The target is a MaoC family dehydratase.

Target sequence: MELDLRVGLELPSRTRHVSQELMLQYTHTLGASNPIHFDAGYAAQTHFGGPIASGPIALGLLDDAMASAFPREWLTGGRLAVAFVKPVRPGDTITTSVRLRDMARQEGRERLVFEVECLNQHREPVLAGTATVERGRPR

Starting binder: GSIGAMVIYSVEVDILTGEVTLEIDPDNEELDEDERLESIDFAIQDYIEIQTFPARMVAISLEIGRIPTQDELIEIVNR

Modelled complex:
């Protein structure tokens, strides 16, 4: 498949089911210690009302979408600027939405700006912002 | 309510260097003081995780549906 880099281009989506088991494995393996991710009693007393996922889970899904489309250029010229706007809860399914918003060319370089979201199973944004790819122009 | 318009926190991440900038709105008027403190604590802990764990490792875990084994992680880190 060849990408037609025009404003409005949508990249292939990525989807993940975020189970409590994945959240616990994440916490255990990576050493994340915030009890809000795994202690139901603690989490229930916060205004979040129950366990919520670590933000890196959704961020990593966006990273995967970008790295799949721009394998080298994402690593060397990639940037995320995103807001977390709704918690991800155990059992949620999140899906990326990535759309090219702007292209600019300057001095043999190209900058691509994508509007990005992660949406839950109710089509509500949980993560929203931009991803930027800066690269040398192809010949 | 307060869920649909609320920004919990924002980050900017440089993928090459791993540098992370955190932004929290200290005056979020949709939250009371205790809720604001809870959100700030969550944001600071997430910020620490984002700075600590390479985004590619996180993305690979989500792609394969499990946390990579130690051998798989070593191979990925050595790319």
């Amino acid at each position: 498949m060849e990408l037609d880099l025009r404003v409005g281009l949508e990249l292939p989506s990525r989807t993940r089911h975020v189970s409590q088991e994945l959240m616990l494995q994440y916490t255990h393996t990576l050493g994340a210690s915030n009890p809000i991710h795994f202690d139901a009693g603690y989490a229930a007393q916060t205004h979040f009302g129950g366990p919520i996922a670590s933000g890196p889970i959704a961020l990593g899904l966006l990273d995967d979408a970008m790295a799949s489309a721009f394998p080298r250029e994402w690593l060397t010229g990639g940037r995320l600027a995103v807001a977390f706007v709704k918690p991800v809860r155990p059992g949620d399914t999140i899906t990326t939405s990535v759309r090219l918003r702007d292209m600019a060319r300057q001095e043999g370089r190209e900058r691509l700006v994508f509007e990005v979201e992660c949406l839950n199973q109710h089509r509500e944004p949980v993560l929203a912002g931009t991803a930027t790819v800066e690269r040398g122009r192809p010949r | 309510g307060s869920i649909g318009a609320m920004v919990i926190y924002s980050v900017e991440v440089d993928i090459l260097t791993g540098e992370v900038t955190l932004e929290i709105d200290p005056d979020n008027e949709e939250l009371d003081e205790d809720e604001r403190l809870e959100s700030i604590d969550f944001a600071i802990q997430d910020y620490i995780e984002i700075q600590t764990f390479p985004a590619r490792m996180v993305a690979i875990s989500l792609e394969i549906g499990r946390i990579p084994t130690q051998d798989e992680l070593i191979e990925i880190v050595n790319r």

Every structure and outcome here is computed, and none is measured in an experiment.

## Trial 1: Positions 45 and 56

Q: What follows from Q to E at position 45 and R to K at position 56, in the binder's first helix?

A: Predicted affinity is lower, so the starting binder remains the working design. E45 still touches target N34, but K56 trades arginine's salt bridges with target D63 and D64 for a hydrogen bond to the T29 backbone. The pose shifts, perhaps with too little to replace the lost charge pairing.

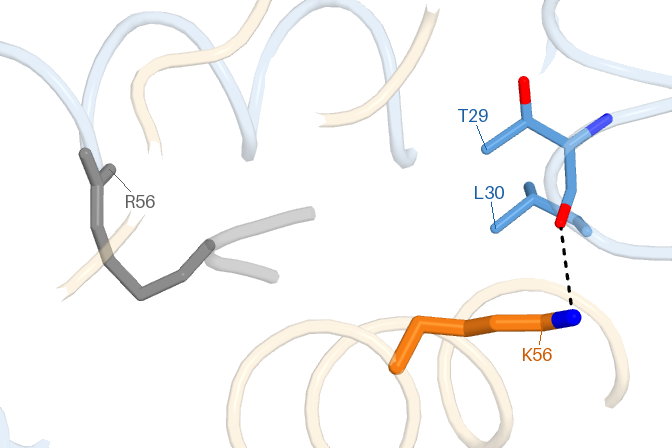
R to K at position 56 near target T29 and L30, with the old binder overlaid on the new pose (old side chain gray, new orange, target residues blue). Throughout, dashed lines are the polar contacts of just the one model drawn; a bond that most other predictions lack is treated as absent in the text.

## Trial 2: Positions 3 and 46

Q: What about I to K at position 3 and D to Q at position 46?

A: The pair is predicted to be neutral and is dropped. Loop position 3 makes no lasting contact either way. In the helix, Q46 keeps the hydrogen bond to the target's G55 backbone and adds one to H37, though other contacts slip.

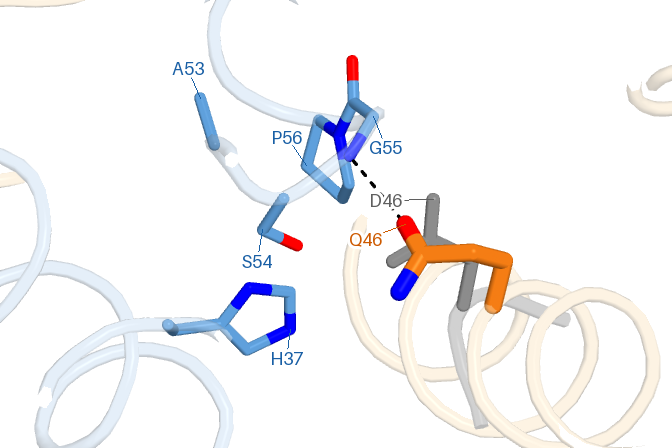
D to Q at position 46, beside target H37 and G55.

## Trial 3: Positions 38 and 46

Q: How does the first helix take E to N at position 38 and D to Y at position 46?

A: Predicted binding is far weaker. E38 and D46 hydrogen-bond to target H47 and G55 respectively, but the variant cannot be placed reliably, so disruption of those bonds is only a guess.

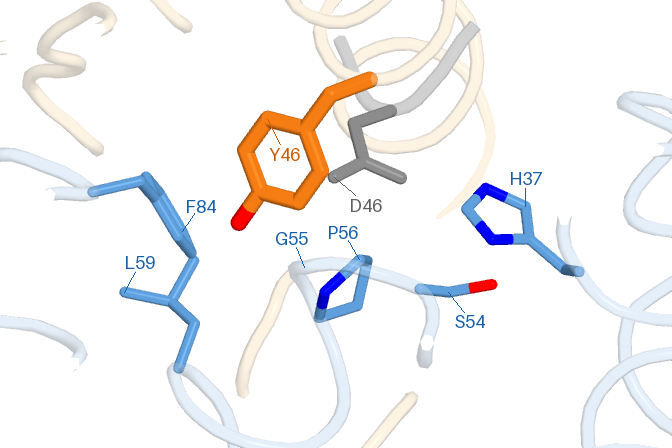
D to Y at position 46, near target H37, G55 and F84.

## Trial 4: Positions 11 and 16

Q: What comes of V to A at position 11 and L to I at position 16?

A: The variant badly underperforms in silico. In the working design, strand residue V11 and loop residue L16 bond backbone to backbone with target V82 and L75. The new pose is too uncertain to explain the loss.

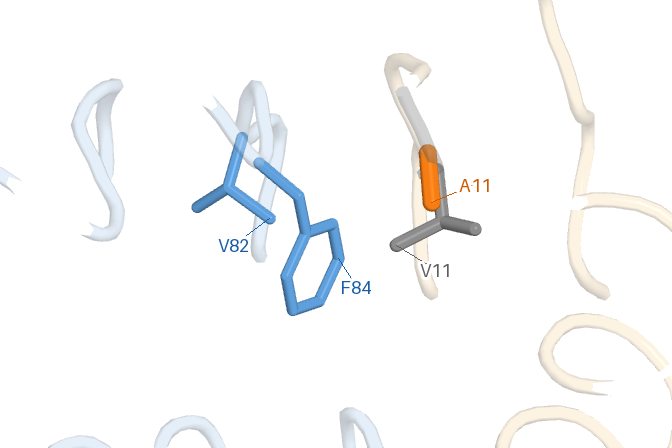
V to A at position 11, beside target V82 and F84.

## Trial 5: Positions 50 and 67

Q: How do I to Y at position 50 and I to N at position 67 fare?

A: They are predicted to be deleterious. Y50 keeps target P56 and L59 and also reaches G55 and F84, while loop residue N67 hydrogen-bonds to target D63. However, the binder shifts and its R56 loses its salt bridges, which may outweigh those gains.

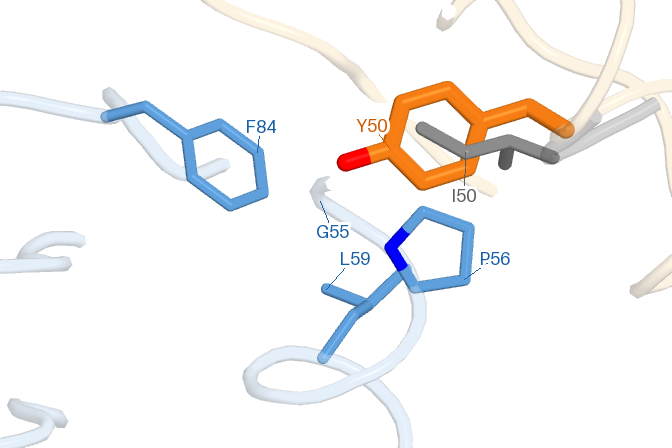
I to Y at position 50, among target G55, P56, L59 and F84.

## Trial 6: Positions 38 and 58

Q: What happens with E to L at position 38 and V to A at position 58?

A: Predicted affinity is much lower. L38 rests against target T46, H47 and F48 but cannot make glutamate's hydrogen bonds to H47. The smaller A58 gives up valine's contact with target Y26 and P56. Either loss could be responsible.

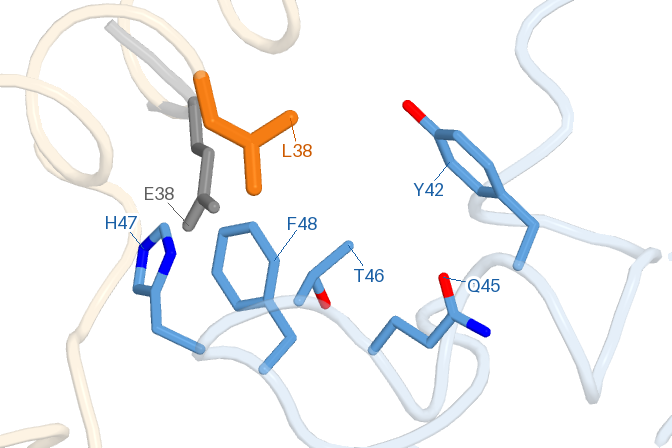
E to L at position 38, by target T46, H47 and F48.

## Trial 7: Positions 12 and 63

Q: What do E to Q at position 12 and E to D at position 63 do?

A: Predicted binding is about the same, and neither edit is kept. On the strand, Q12 replaces a salt bridge to target R79 with a hydrogen bond. Binder D63 newly pairs with target R16 but sits near the target's acidic D64, so attraction and repulsion may cancel.

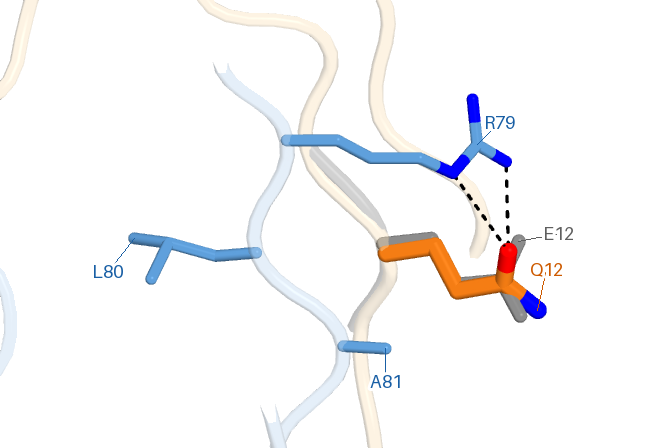
E to Q at position 12, alongside target R79, L80 and A81.

## Trial 8: Positions 6 and 9

Q: And M to F at position 6 with Y to L at position 9?

A: The pair is predicted to be strongly deleterious. Beforehand, loop residue M6 grazes target F84 and V85, while Y9 lies against F84 and bonds to its backbone. Losing that aromatic contact may matter, but there is no trustworthy pose to check.

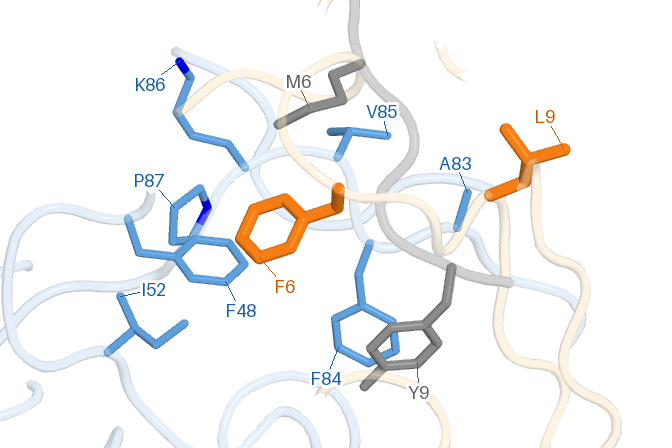
M to F at position 6 and Y to L at position 9, overlaid on the earlier pose near target F48, F84 and V85.

## Trial 9: Positions 42 and 62

Q: Where do F to V at position 42 and L to Y at position 62 lead?

A: To weaker predicted binding. V42 still meets target I36, F48 and I52 but misses H37, and Y62 finds no steady partner. The pose moves and binder R56 loses its salt bridges. Valine may be too small for this largely hydrophobic patch.

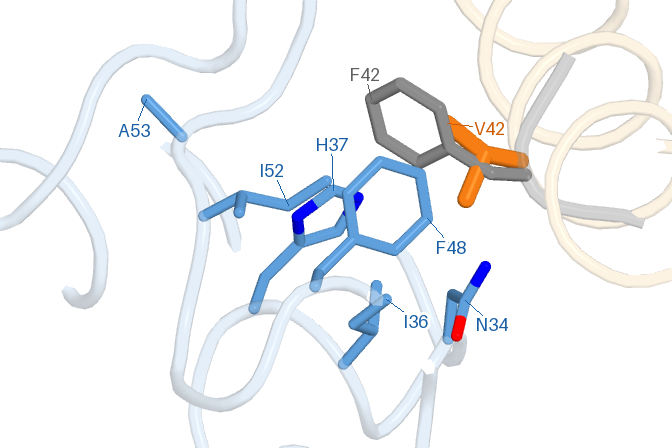
F to V at position 42, among target I36, H37, F48 and I52.

## Trial 10: Positions 8 and 16

Q: What of I to T at position 8 and L to E at position 16, in the loops flanking the first strand?

A: Predicted affinity is higher, and this becomes the working design. T8 and E16 actually lose backbone hydrogen bonds to target F84 and L75, although E16 stays against target T76. Meanwhile binder M6 settles onto target F48 and F84, and the backbone of binder A5 bonds to target H47. The gain may come from this resettled loop.

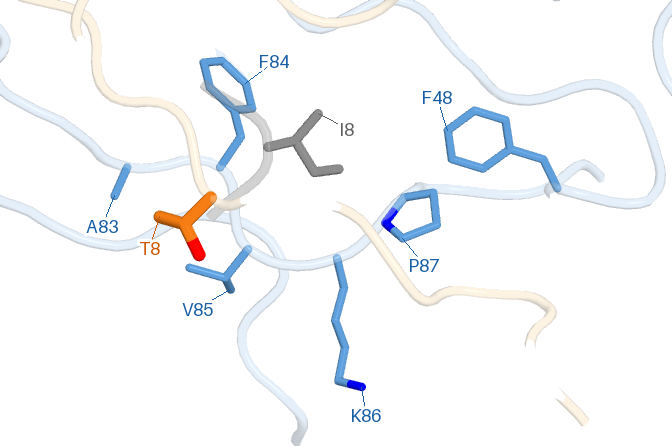
I to T at position 8, near target A83, F84, V85 and K86.

## Trial 11: Positions 21 and 42

Q: How does the working design respond to T to S at position 21 and F to Y at position 42?

A: Predicted affinity is essentially unchanged, so the edits are left behind. Position 21, on the second strand, stays out of contact. Y42 preserves the packing against target I36, F48 and I52, and its new hydrogen bond to the target's A53 backbone brings no evident benefit.

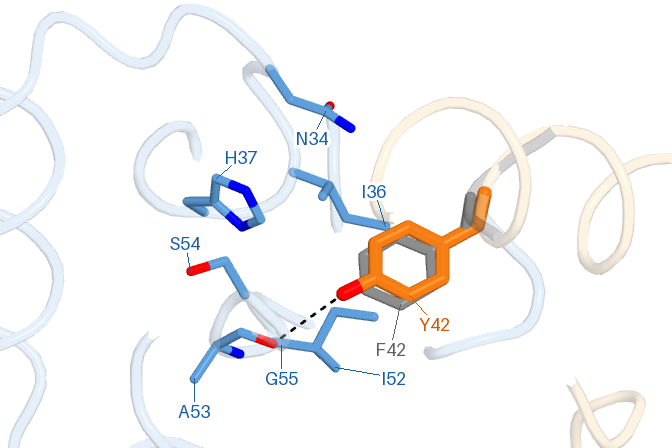
F to Y at position 42, beside target I36, I52 and A53.

## Trial 12: Positions 49 and 53

Q: What results from E to K at position 49 and F to L at position 53?

A: The variant underperforms in silico. K49 touches target L30 and H37 but lacks glutamate's hydrogen bonds to Y26 and H37. L53 keeps target L30 and loses A32. The reversed charge, the missing ring or both could be the cause.

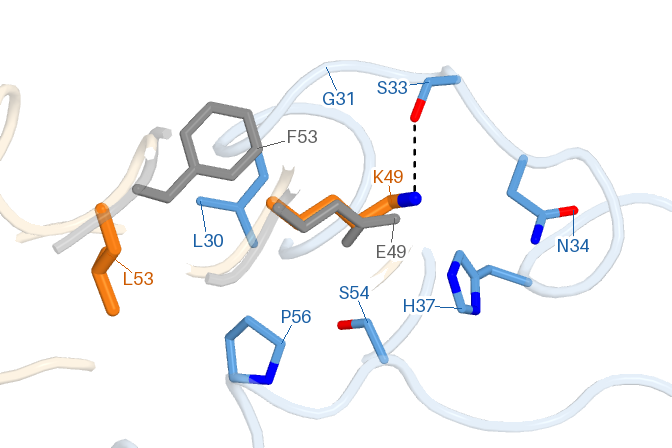
E to K at position 49 and F to L at position 53, near target L30, H37 and P56.

## Trial 13: Positions 5 and 11

Q: How about A to Q at position 5 and V to H at position 11?

A: Predicted binding is much weaker. Local contacts do not explain it, since Q5 keeps target H47 and H11 keeps target V82 and F84. The pose does shift, separating binder E49 from target Y26 and P56.

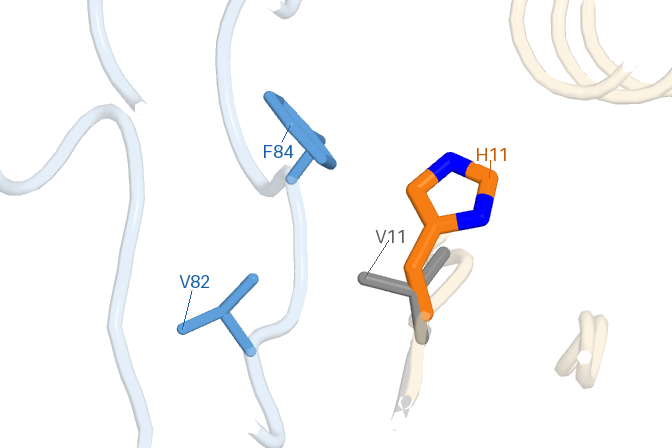
V to H at position 11, next to target V82 and F84.

## Trial 14: Positions 16 and 49

Q: What is the effect of E to L at position 16 and E to S at position 49?

A: It is predicted to be neutral, and the working design stands. L16 touches target L75 as well as T76, while the short S49 loses target Y26 and H37, keeping only P56. Glutamate's hydrogen bonds therefore seem replaceable, at least in this shifted pose.

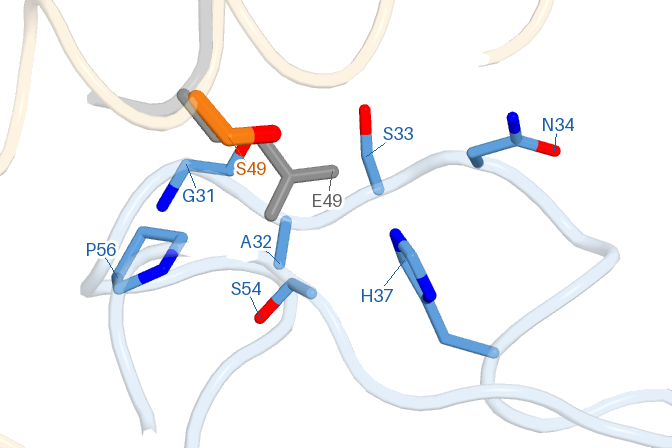
E to S at position 49, near target H37, S54 and P56.

## Trial 15: Positions 56 and 73

Q: What happens when R to K at position 56 comes with L to F at position 73?

A: The pair outperforms the working design in silico and is carried forward. K56 gives up the salt bridges to target D63 and D64 and lies against L30. On the second helix, F73 meets target T29 and L30, where leucine had no steady contact. The same lysine edit accompanies a loss in trial 1, so its value probably depends on context, perhaps the new ring.

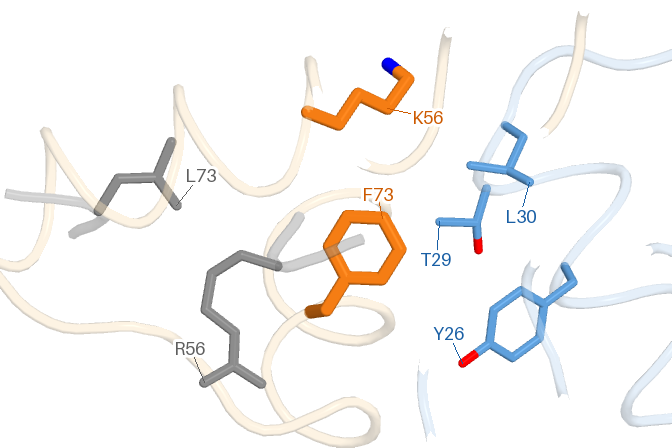
R to K at position 56 and L to F at position 73 by target Y26, T29 and L30, with the old binder overlaid on the new pose.

## Trial 16: Positions 39 and 70

Q: How do S to G at position 39 and Q to R at position 70 turn out?

A: Predicted affinity is far lower. R70 exchanges a hydrogen bond to target Y26 for salt bridges with D63 and D64, while G39, like serine, only brushes target H47 and F48. Binder M6, D46 and F53 lose some packing. Glycine may loosen the first helix, though its effect is not isolated.

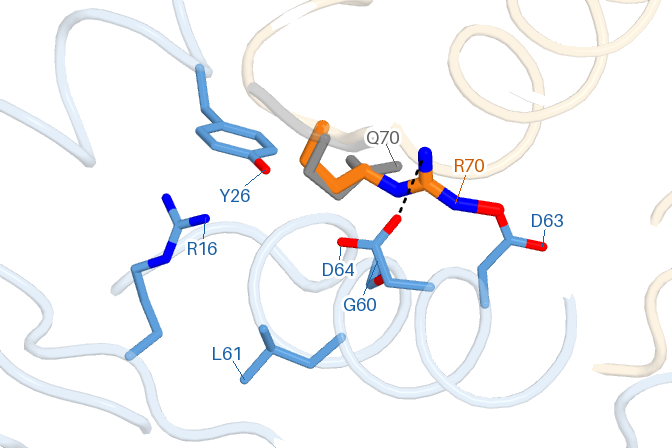
Q to R at position 70, among target Y26, G60, D63 and D64.

## What the predictions favor

The best design, from trial 15, has far stronger predicted binding than the start. It carries I to T at position 8, L to E at position 16, R to K at position 56 and L to F at position 73.

Final binder: GSIGAMVTYSVEVDIETGEVTLEIDPDNEELDEDERLESIDFAIQDYIEIQTFPAKMVAISLEIGRIPTQDEFIEIVNR

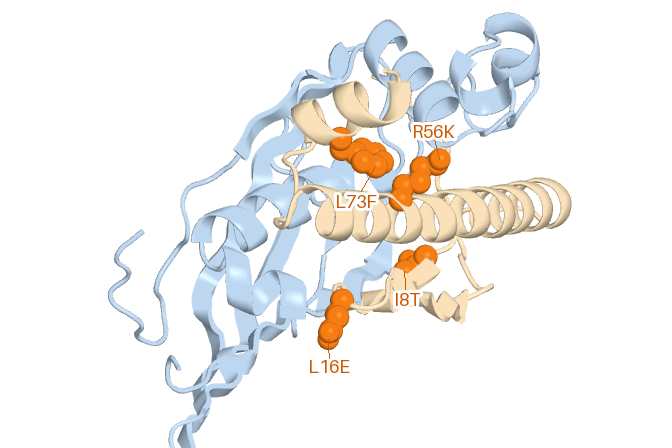
The final complex, with the target pale blue, the binder pale orange and side chains that differ from the start as orange spheres.

The predictions favor a binder whose Y9, V11, V13 and I15 pair backbones with target F84, V82, L80 and G78, with a hydrophobic M6 against target F48 and F84. In the first helix, they favor hydrogen-bonding side chains at 38 and 46, facing target H47 and G55, and an aromatic ring at 42 against target I36, F48 and I52. Target L30 is covered by the binder's aromatic F53 and F73, and the polar Q70 bonds to target Y26.

Because the edits come in pairs, the warnings are tentative. The predictions disfavor variants that replace binder V11 or E38, remove the ring at 9 or 42, or put tyrosine at 46, lysine at 49 or glycine at 39. Salt bridges to target D63 and D64 do not by themselves ensure stronger predicted binding.